Engineer: Which surface of the target does the binder cover?

Analyst: A patch of strands and loops on a SET domain protein-lysine N-methyltransferase from Ignavibacteriota, mixing aromatic and positively charged side chains. All structures and binding effects here come from computation, not measurement.

Engineer: The target sequence is MKSLDKGWEDKFVIKKSKIKGAGKGVFATKEIKKGEHIGYYTGKAIKAKQLDKEPYISSLFILQITKNHFIYGEGKESNFVSFINHSNKPNAELIVSTRWKTGRIAAIRKIKPGEEIFYNYSDGYWKALEKTPG

The starting binder, our first template, is QPPPPPNASDPESKAWLENGPQFDSPEEGLEILQDMVEFGDLSAESLQNIIDILKDMAEHIELMGGDPELMAEAQRLLEEVERMFEAAQ

Predicted structure:
């Protein structure tokens, strides 16, 4: 169970993003096939009532699975997937399972070694940023 | 580090989750589904729903490390339910 995406370092590395101002990002070090699983977004499970309090209210690392199930993608329970950045021209996608309460990233096309991994963040994320301007 | 996106739910996935048995792990799910198959009075619609759940479970087992005993159990139950569904047509 705690072996989710064990060995991810064989295919991925975290380093400075090619997107100006985005900090770090995730890059492929080997070829990733279309449809291939990249990793689960891991972290502490949070209910909606907890989002109004620290550390969650000010966190930029909250993944929503359902209306009342979120994953807090910071700290020791988080993993490399939290560093994957957004693009309007992504090479990966977020796949959500409400049954298993998981979010995972999978490639939507072949990804070459050296490419940065991106997926498209949803409208809900951007609307939340509008309500909490920084 | 950009924030993670909110969930964009798939309506078809929600329908079978809301109508099917609830469980938090493949081990628990297989126990529940096995009991339903053994003792339930299952319609063709219920059998199709169980098939969909077992296929989703098998994918989940594979991605979580591919426990071969658990996968074999899921596949055996899937094959049994597929036979029952065929018989119920």
């Amino acid at each position: 169970m705690k072996s989710l995406d064990k060995g991810w370092e064989d295919k991925f590395v975290i380093k400075k993003s090619k997107i100006k101002g985005a900090g770090k990002g995730v890059f492929a070090t080997k070829e990733i096939k279309k449809g291939e699983h990249i990793g689960y977004y891991t972290g502490k499970a949070i209910k909606a009532k907890q989002l109004d309090k620290e550390p969650y209210i000010s966190s930029l690392f909250i993944l929503q699975i359902t209306k009342n199930h979120f994953i807090y993608g910071e700290g020791k329970e988080s993993n490399f997937v939290s560093f994957i950045n957004h693009s309007n021209k992504p090479n990966a996608e977020l796949i959500v399972s409400t049954r298993w309460k998981t979010g995972r990233i999978a490639a939507i096309r072949k990804i070459k070694p050296g490419e940065e991994i991106f997926y498209n963040y949803s409208d809900g994320y951007w609307k939340a940023l509008e309500k909490t301007p920084g | 580090q950009p924030p993670p996106p909110p969930n964009a739910s798939d309506p078809e996935s929600k329908a079978w989750l809301e109508n099917g048995p609830q469980f938090d792990s493949p081990e628990e799910g297989l126990e529940i589904l096995q009991d339903m198959v053994e003792f339930g009075d299952l319609s063709a619609e219920s059998l199709q729903n169980i098939i969909d759940i077992l296929k989703d479970m098998a994918e989940h087992i594979e991605l979580m490390g591919g426990d071969p005993e658990l996968m074999a159990e899921a596949q055996r139950l899937l094959e049994e339910v597929e036979r029952m569904f065929e018989a119920a047509q």

In the first trial, does P2Q+I53M+L63V leave affinity intact?

Analyst: No, predicted affinity drops, so the template stays. Binder P2 lies against target Y121, I53 against target R99, and L63 against target H37, Y40 and R104. Shorter valine may not reach that trio, but the variant has no reliable pose to check.

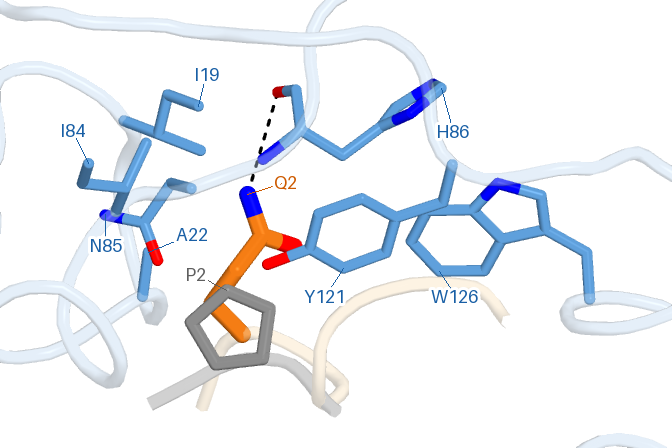
P2Q near target Y121 and W126, with old side chains gray, new ones orange and target residues blue. Throughout, dashed lines are the polar contacts of just the one model drawn; the text counts only contacts that most of the models share.

Engineer: Tell me whether Q1D+D56W+H60I gains or loses affinity.

Analyst: It loses predicted affinity and cannot be placed confidently. Binder Q1 only grazes the target, but in helix 3, D56 hydrogen-bonds to target W100 and H60 rests against it. Tryptophan cannot accept that bond as aspartate does, one possible cost.

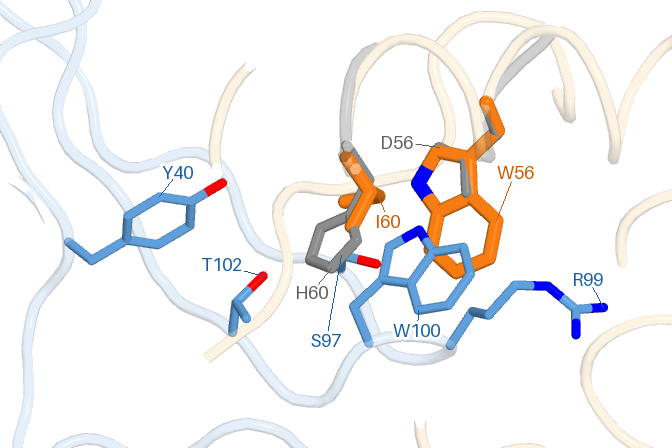
D56W and H60I overlaid on the earlier pose, near target R99 and W100.

Engineer: What is the net effect of P5E+E59K+L63F?

Analyst: A net loss in predicted binding, with an uncertain pose. Binder P5 and E59 make only glancing contact. Lysine could repel target R104, and phenylalanine could crowd the space L63 fills, but the effects are inseparable.

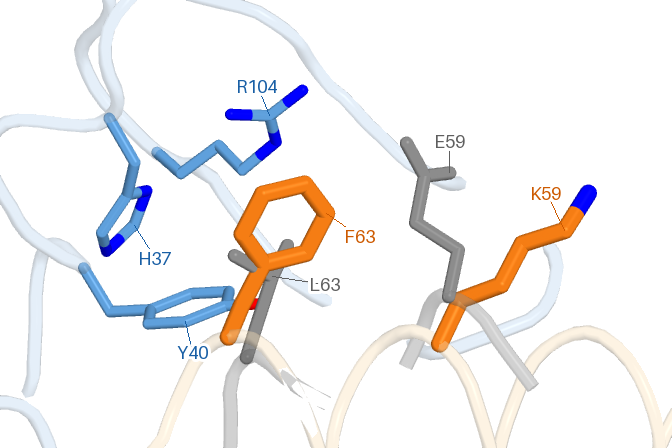
E59K and L63F beside target H37, Y40 and R104.

Engineer: How does E59L look for binding?

Analyst: Poor; predicted binding deteriorates and no dependable pose emerges. Binder E59 only brushes target R104, yet this replacement stands alone, so its negative charge may help near that arginine.

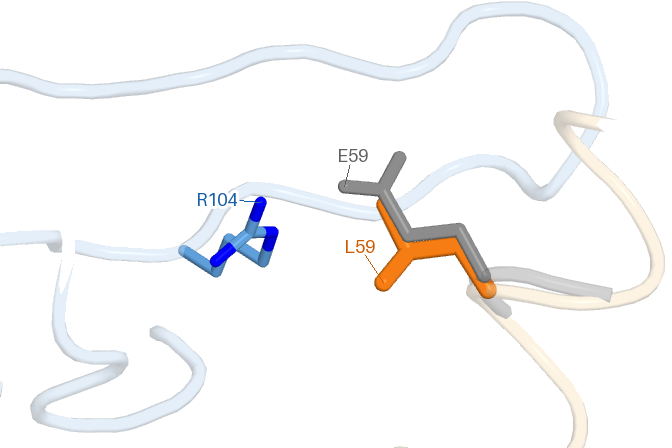
E59L beside target R104.

Engineer: Does M36R leave affinity intact?

Analyst: Yes, predicted affinity is about the same. The pose shifts, but neither side chain at this helix 2 position holds a target contact. The template remains the starting design.

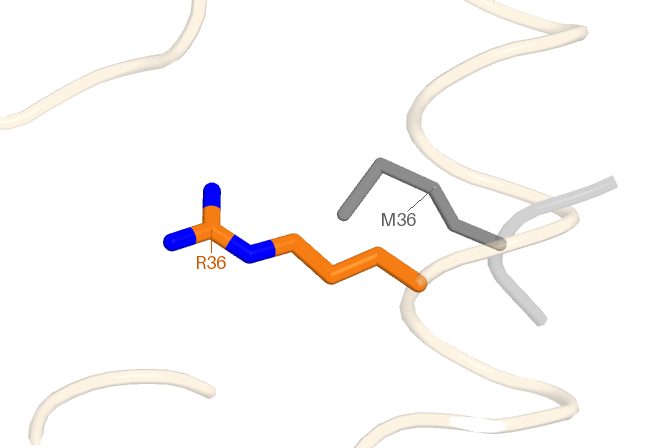
M36R, with no target residue close enough to draw.

Engineer: Does N7V+D24L+L63M gain or lose affinity?

Analyst: It loses affinity in the prediction, and its placement is unclear. Binder N7 skims target Q64, loop residue D24 forms a salt bridge with target K101, and L63 sits against the target's H37, Y40 and R104. Leucine cannot keep that bridge, but no single replacement can be blamed.

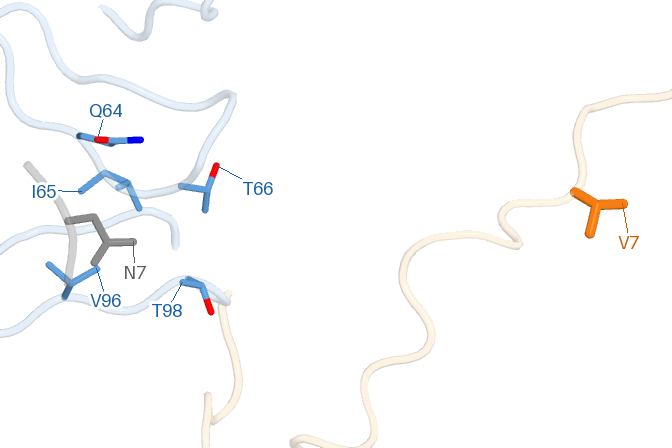
N7V overlaid on the earlier pose, near target Q64 and T66.

Engineer: What is the net effect of D24S?

Analyst: A net gain in predicted binding, making this the new template. The bridge to target K101 disappears, the pose shifts, and the serine only lightly touches target R99 and W100. Those contacts do not explain the gain.

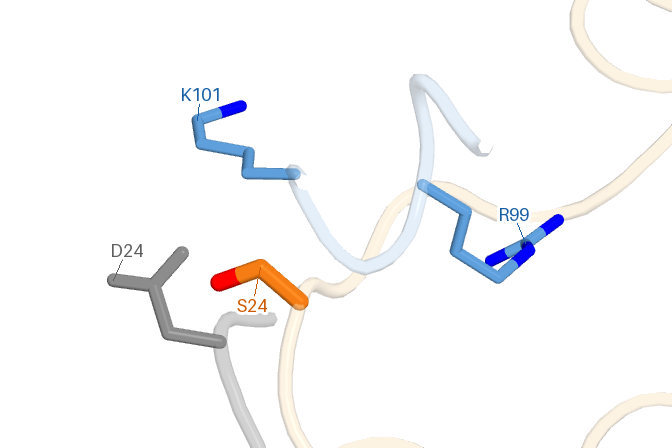
D24S near target R99 and K101.

Engineer: How does P68K look?

Analyst: Unremarkable, with predicted binding essentially unchanged, so it is not kept. Neither proline nor lysine at this helix 4 position engages the target steadily.

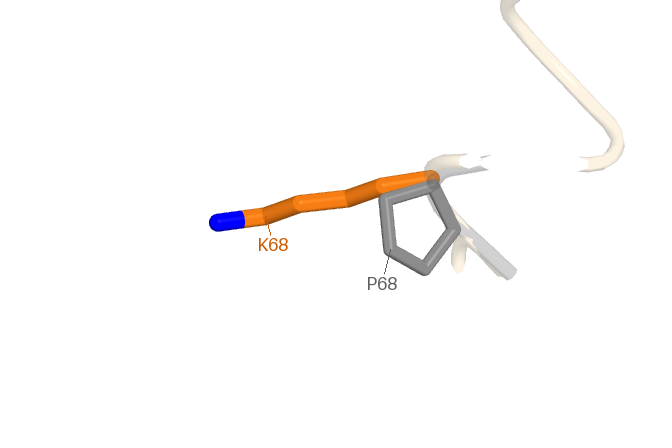
P68K, with no target residue within drawing range.

Engineer: Does P6A+S13I+S24D leave affinity intact?

Analyst: No, predicted affinity actually increases greatly, and this becomes the template. The binder adopts a different pose. Its position 6 gives up contact with target L94, position 13 in helix 1 has no steady contact before or after, and the restored D24 bridges to target K101 again. The starting design also has D24, so P6A, S13I or both seem to matter, perhaps by changing how the binder's N-terminal region settles.

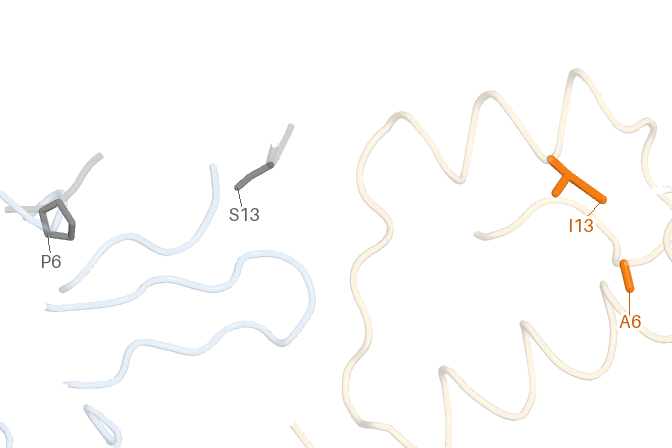
P6A and S13I, with the old binder overlaid on the new pose and no target residue close enough to draw.

Engineer: Tell me whether R76E gains or loses affinity.

Analyst: Neither; predicted affinity is about level, and the template stands. This helix 4 position has no lasting target contact with either charge.

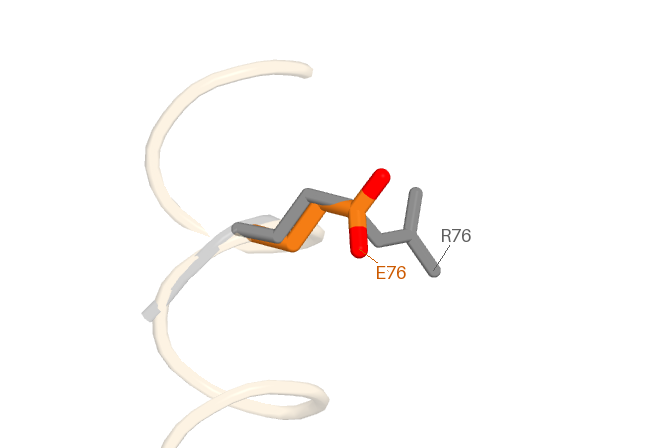
R76E, with no target residue near enough to show.

Engineer: What is the net effect of L63Q+M64Q?

Analyst: A large net loss in predicted binding. At the end of binder helix 3, glutamine 63 keeps target R104 but loses H37 and Y40. Glutamine 64 still meets target L4 and Y40, as methionine does. Polar amides probably suit this leucine and aromatic surface less well than hydrophobic side chains.

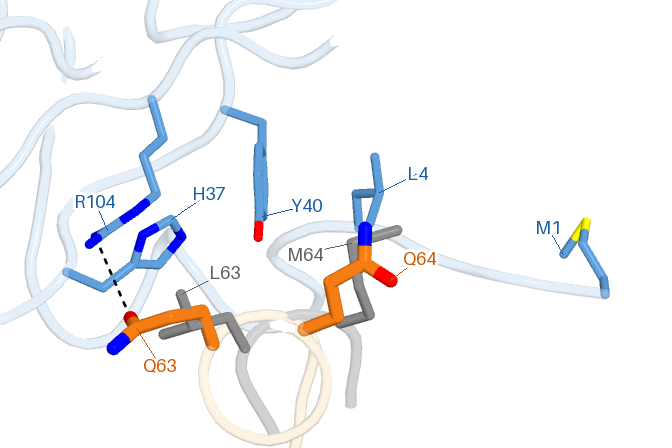
L63Q and M64Q beside target L4, H37, Y40 and R104.

Engineer: How does P26A+Q34R+M64R look?

Analyst: Poor; modelled binding weakens. Binder position 26 still contacts target W100, position 34 still has no steady partner, and position 64 still meets target L4 and Y40. A charge against that hydrophobic pair is a plausible cost, though it is not isolated.

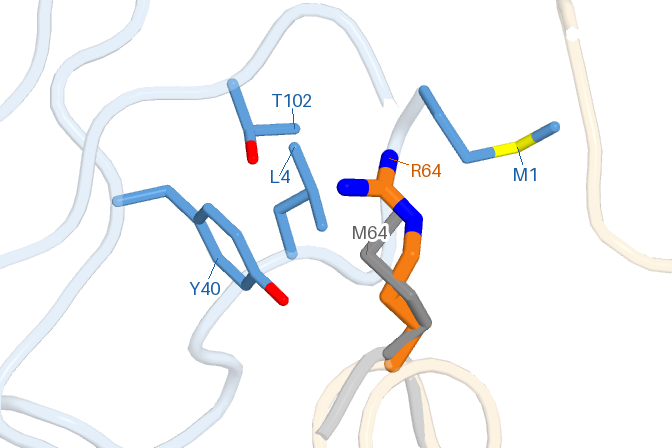
M64R near target L4 and Y40.

Engineer: Does Q22M leave affinity intact?

Analyst: No, predicted affinity drops sharply. Both side chains at this binder loop position graze target T66, T98, R99 and K101, so the contacts leave the drop unexplained. Glutamine's amide may suit those polar neighbours better.

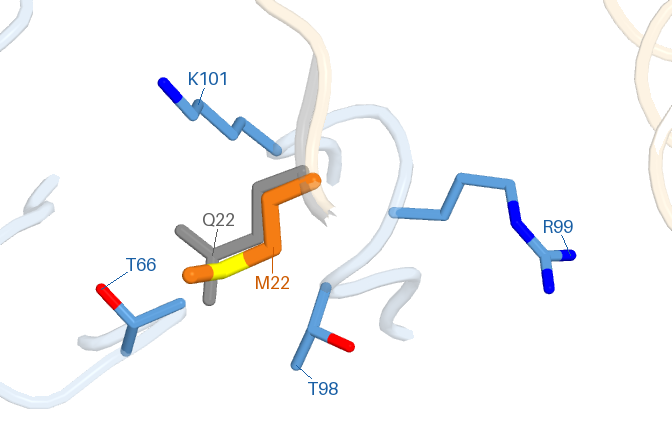
Q22M among target T66, T98, R99 and K101.

Engineer: Does Q22Y+F23Y+E59Y gain or lose affinity?

Analyst: It loses a great deal of predicted affinity, with no trustworthy pose. In the template, binder F23 makes a backbone-to-backbone hydrogen bond with target R99 and lies against R99 and W100. An added hydroxyl might disturb that fit, but Q22 and E59, both light contacts, are already sensitive to replacement on their own.

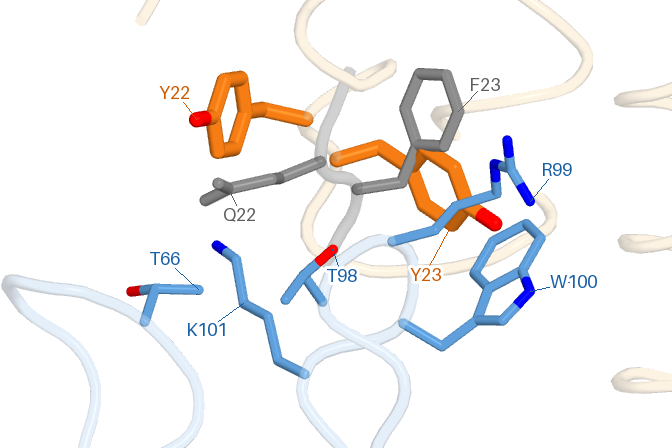
Q22Y and F23Y overlaid on the earlier pose, near target R99, W100 and K101.

Engineer: What is the net effect of P26A+G29A?

Analyst: A net gain in predicted binding, and both enter the template. In binder helix 2, position 26 eases away from target W100, while A29 gains a contact with it that glycine lacks. Binder D56 also comes to rest against target R99. The added methyl may fill a gap and steady the helix, though the credit belongs to the pair.

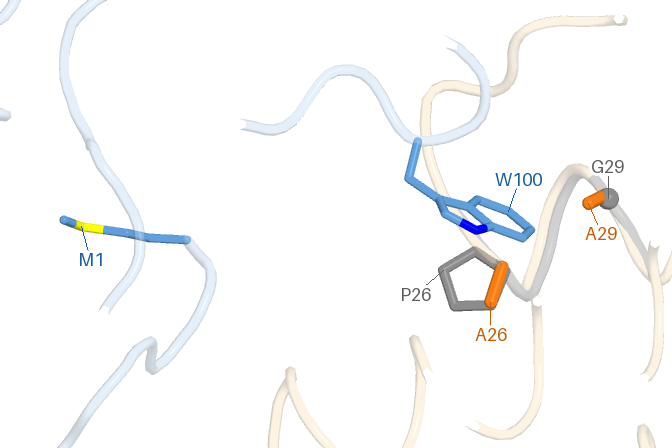
P26A and G29A near target W100 and M1.

Engineer: How does E82Q look?

Analyst: Unremarkable; predicted binding barely moves, so the template holds. Neither residue at this helix 4 position has a steady target contact. Binder D56 stops packing against target R99, at no evident cost.

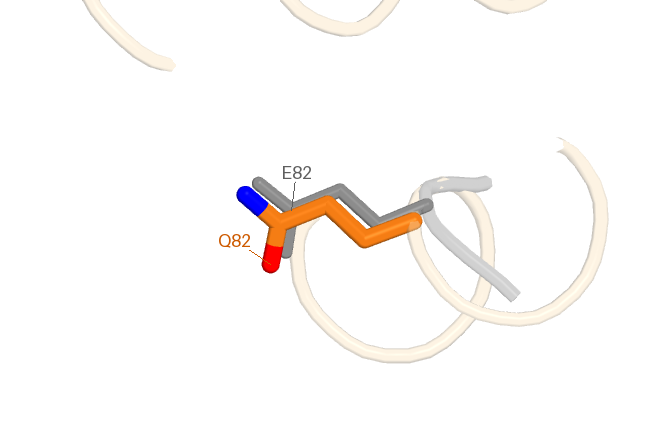
E82Q, with no target residue close enough to show.

Engineer: Does F23Y+H60R+M64Q leave affinity intact?

Analyst: No, predicted affinity falls steeply and the pose is unresolved. Binder F23 and H60 both contact target W100, while M64 covers target L4 and Y40. All three become more polar, which may suit those surfaces poorly, but their shares are unknown.

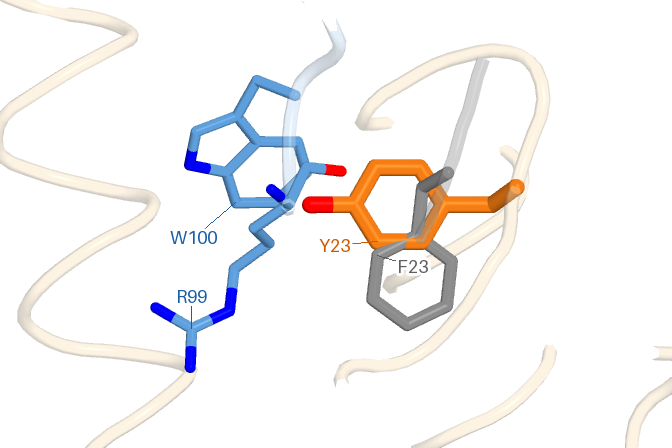
F23Y overlaid on the earlier pose, beside target R99 and W100.

Engineer: Tell me whether A26L+L63K+M64L gains or loses affinity.

Analyst: It loses predicted affinity heavily. Binder L26 makes fuller contact with target W100, but K63 loses target H37 and Y40 and puts a positive charge beside R104. Binder L64 keeps target Y40 but loses L4. Repulsion and lost packing probably both contribute.

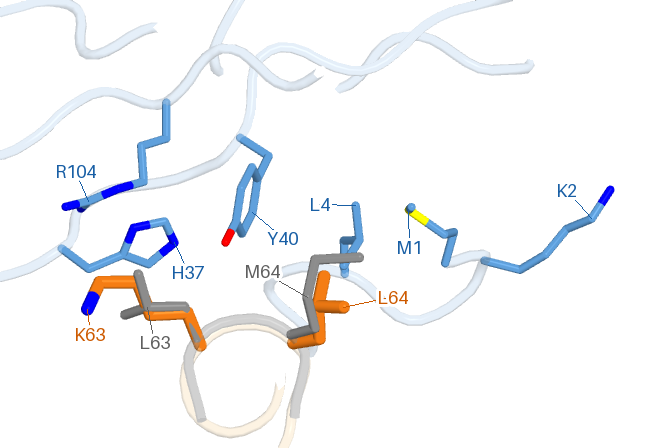
L63K and M64L near target L4, H37, Y40 and R104.

Engineer: Which design comes out best overall?

Analyst: The template carrying P6A+S13I+P26A+G29A, with D24 restored. It is predicted to bind far better than the start, with a confidently modelled interface.

Its sequence is QPPPPANASDPEIKAWLENGPQFDSAEEALEILQDMVEFGDLSAESLQNIIDILKDMAEHIELMGGDPELMAEAQRLLEEVERMFEAAQ

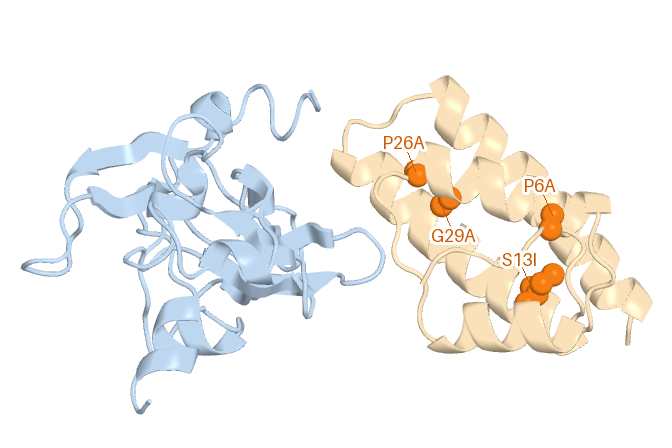
The final complex, with the target pale blue, the binder pale orange and side chains that differ from the start as orange spheres.

Engineer: What does this target want from a binder?

Analyst: The predictions favor enclosing target W100 with binder F23, a small A29, M57 and H60, plus a hydrogen bond from D56. Target R99 takes a backbone hydrogen bond from F23, packing from I53 and a salt bridge from D56. Binder D24 pairs with target K101 in the final pose, though serine fares better in an earlier template. Hydrophobic L63 and M64 cover target L4, H37, Y40 and R104.

The predictions also favor keeping polar Q22 and acidic E59, despite their light contacts, and retaining A6 with I13 and A26 with A29 as pairs. They argue against polar or charged residues at binder positions 63 and 64 and positive charge near target R104, although that evidence comes from combined replacements. The replacements tried at binder positions 36, 68, 76 and 82, off the interface, make little predicted difference.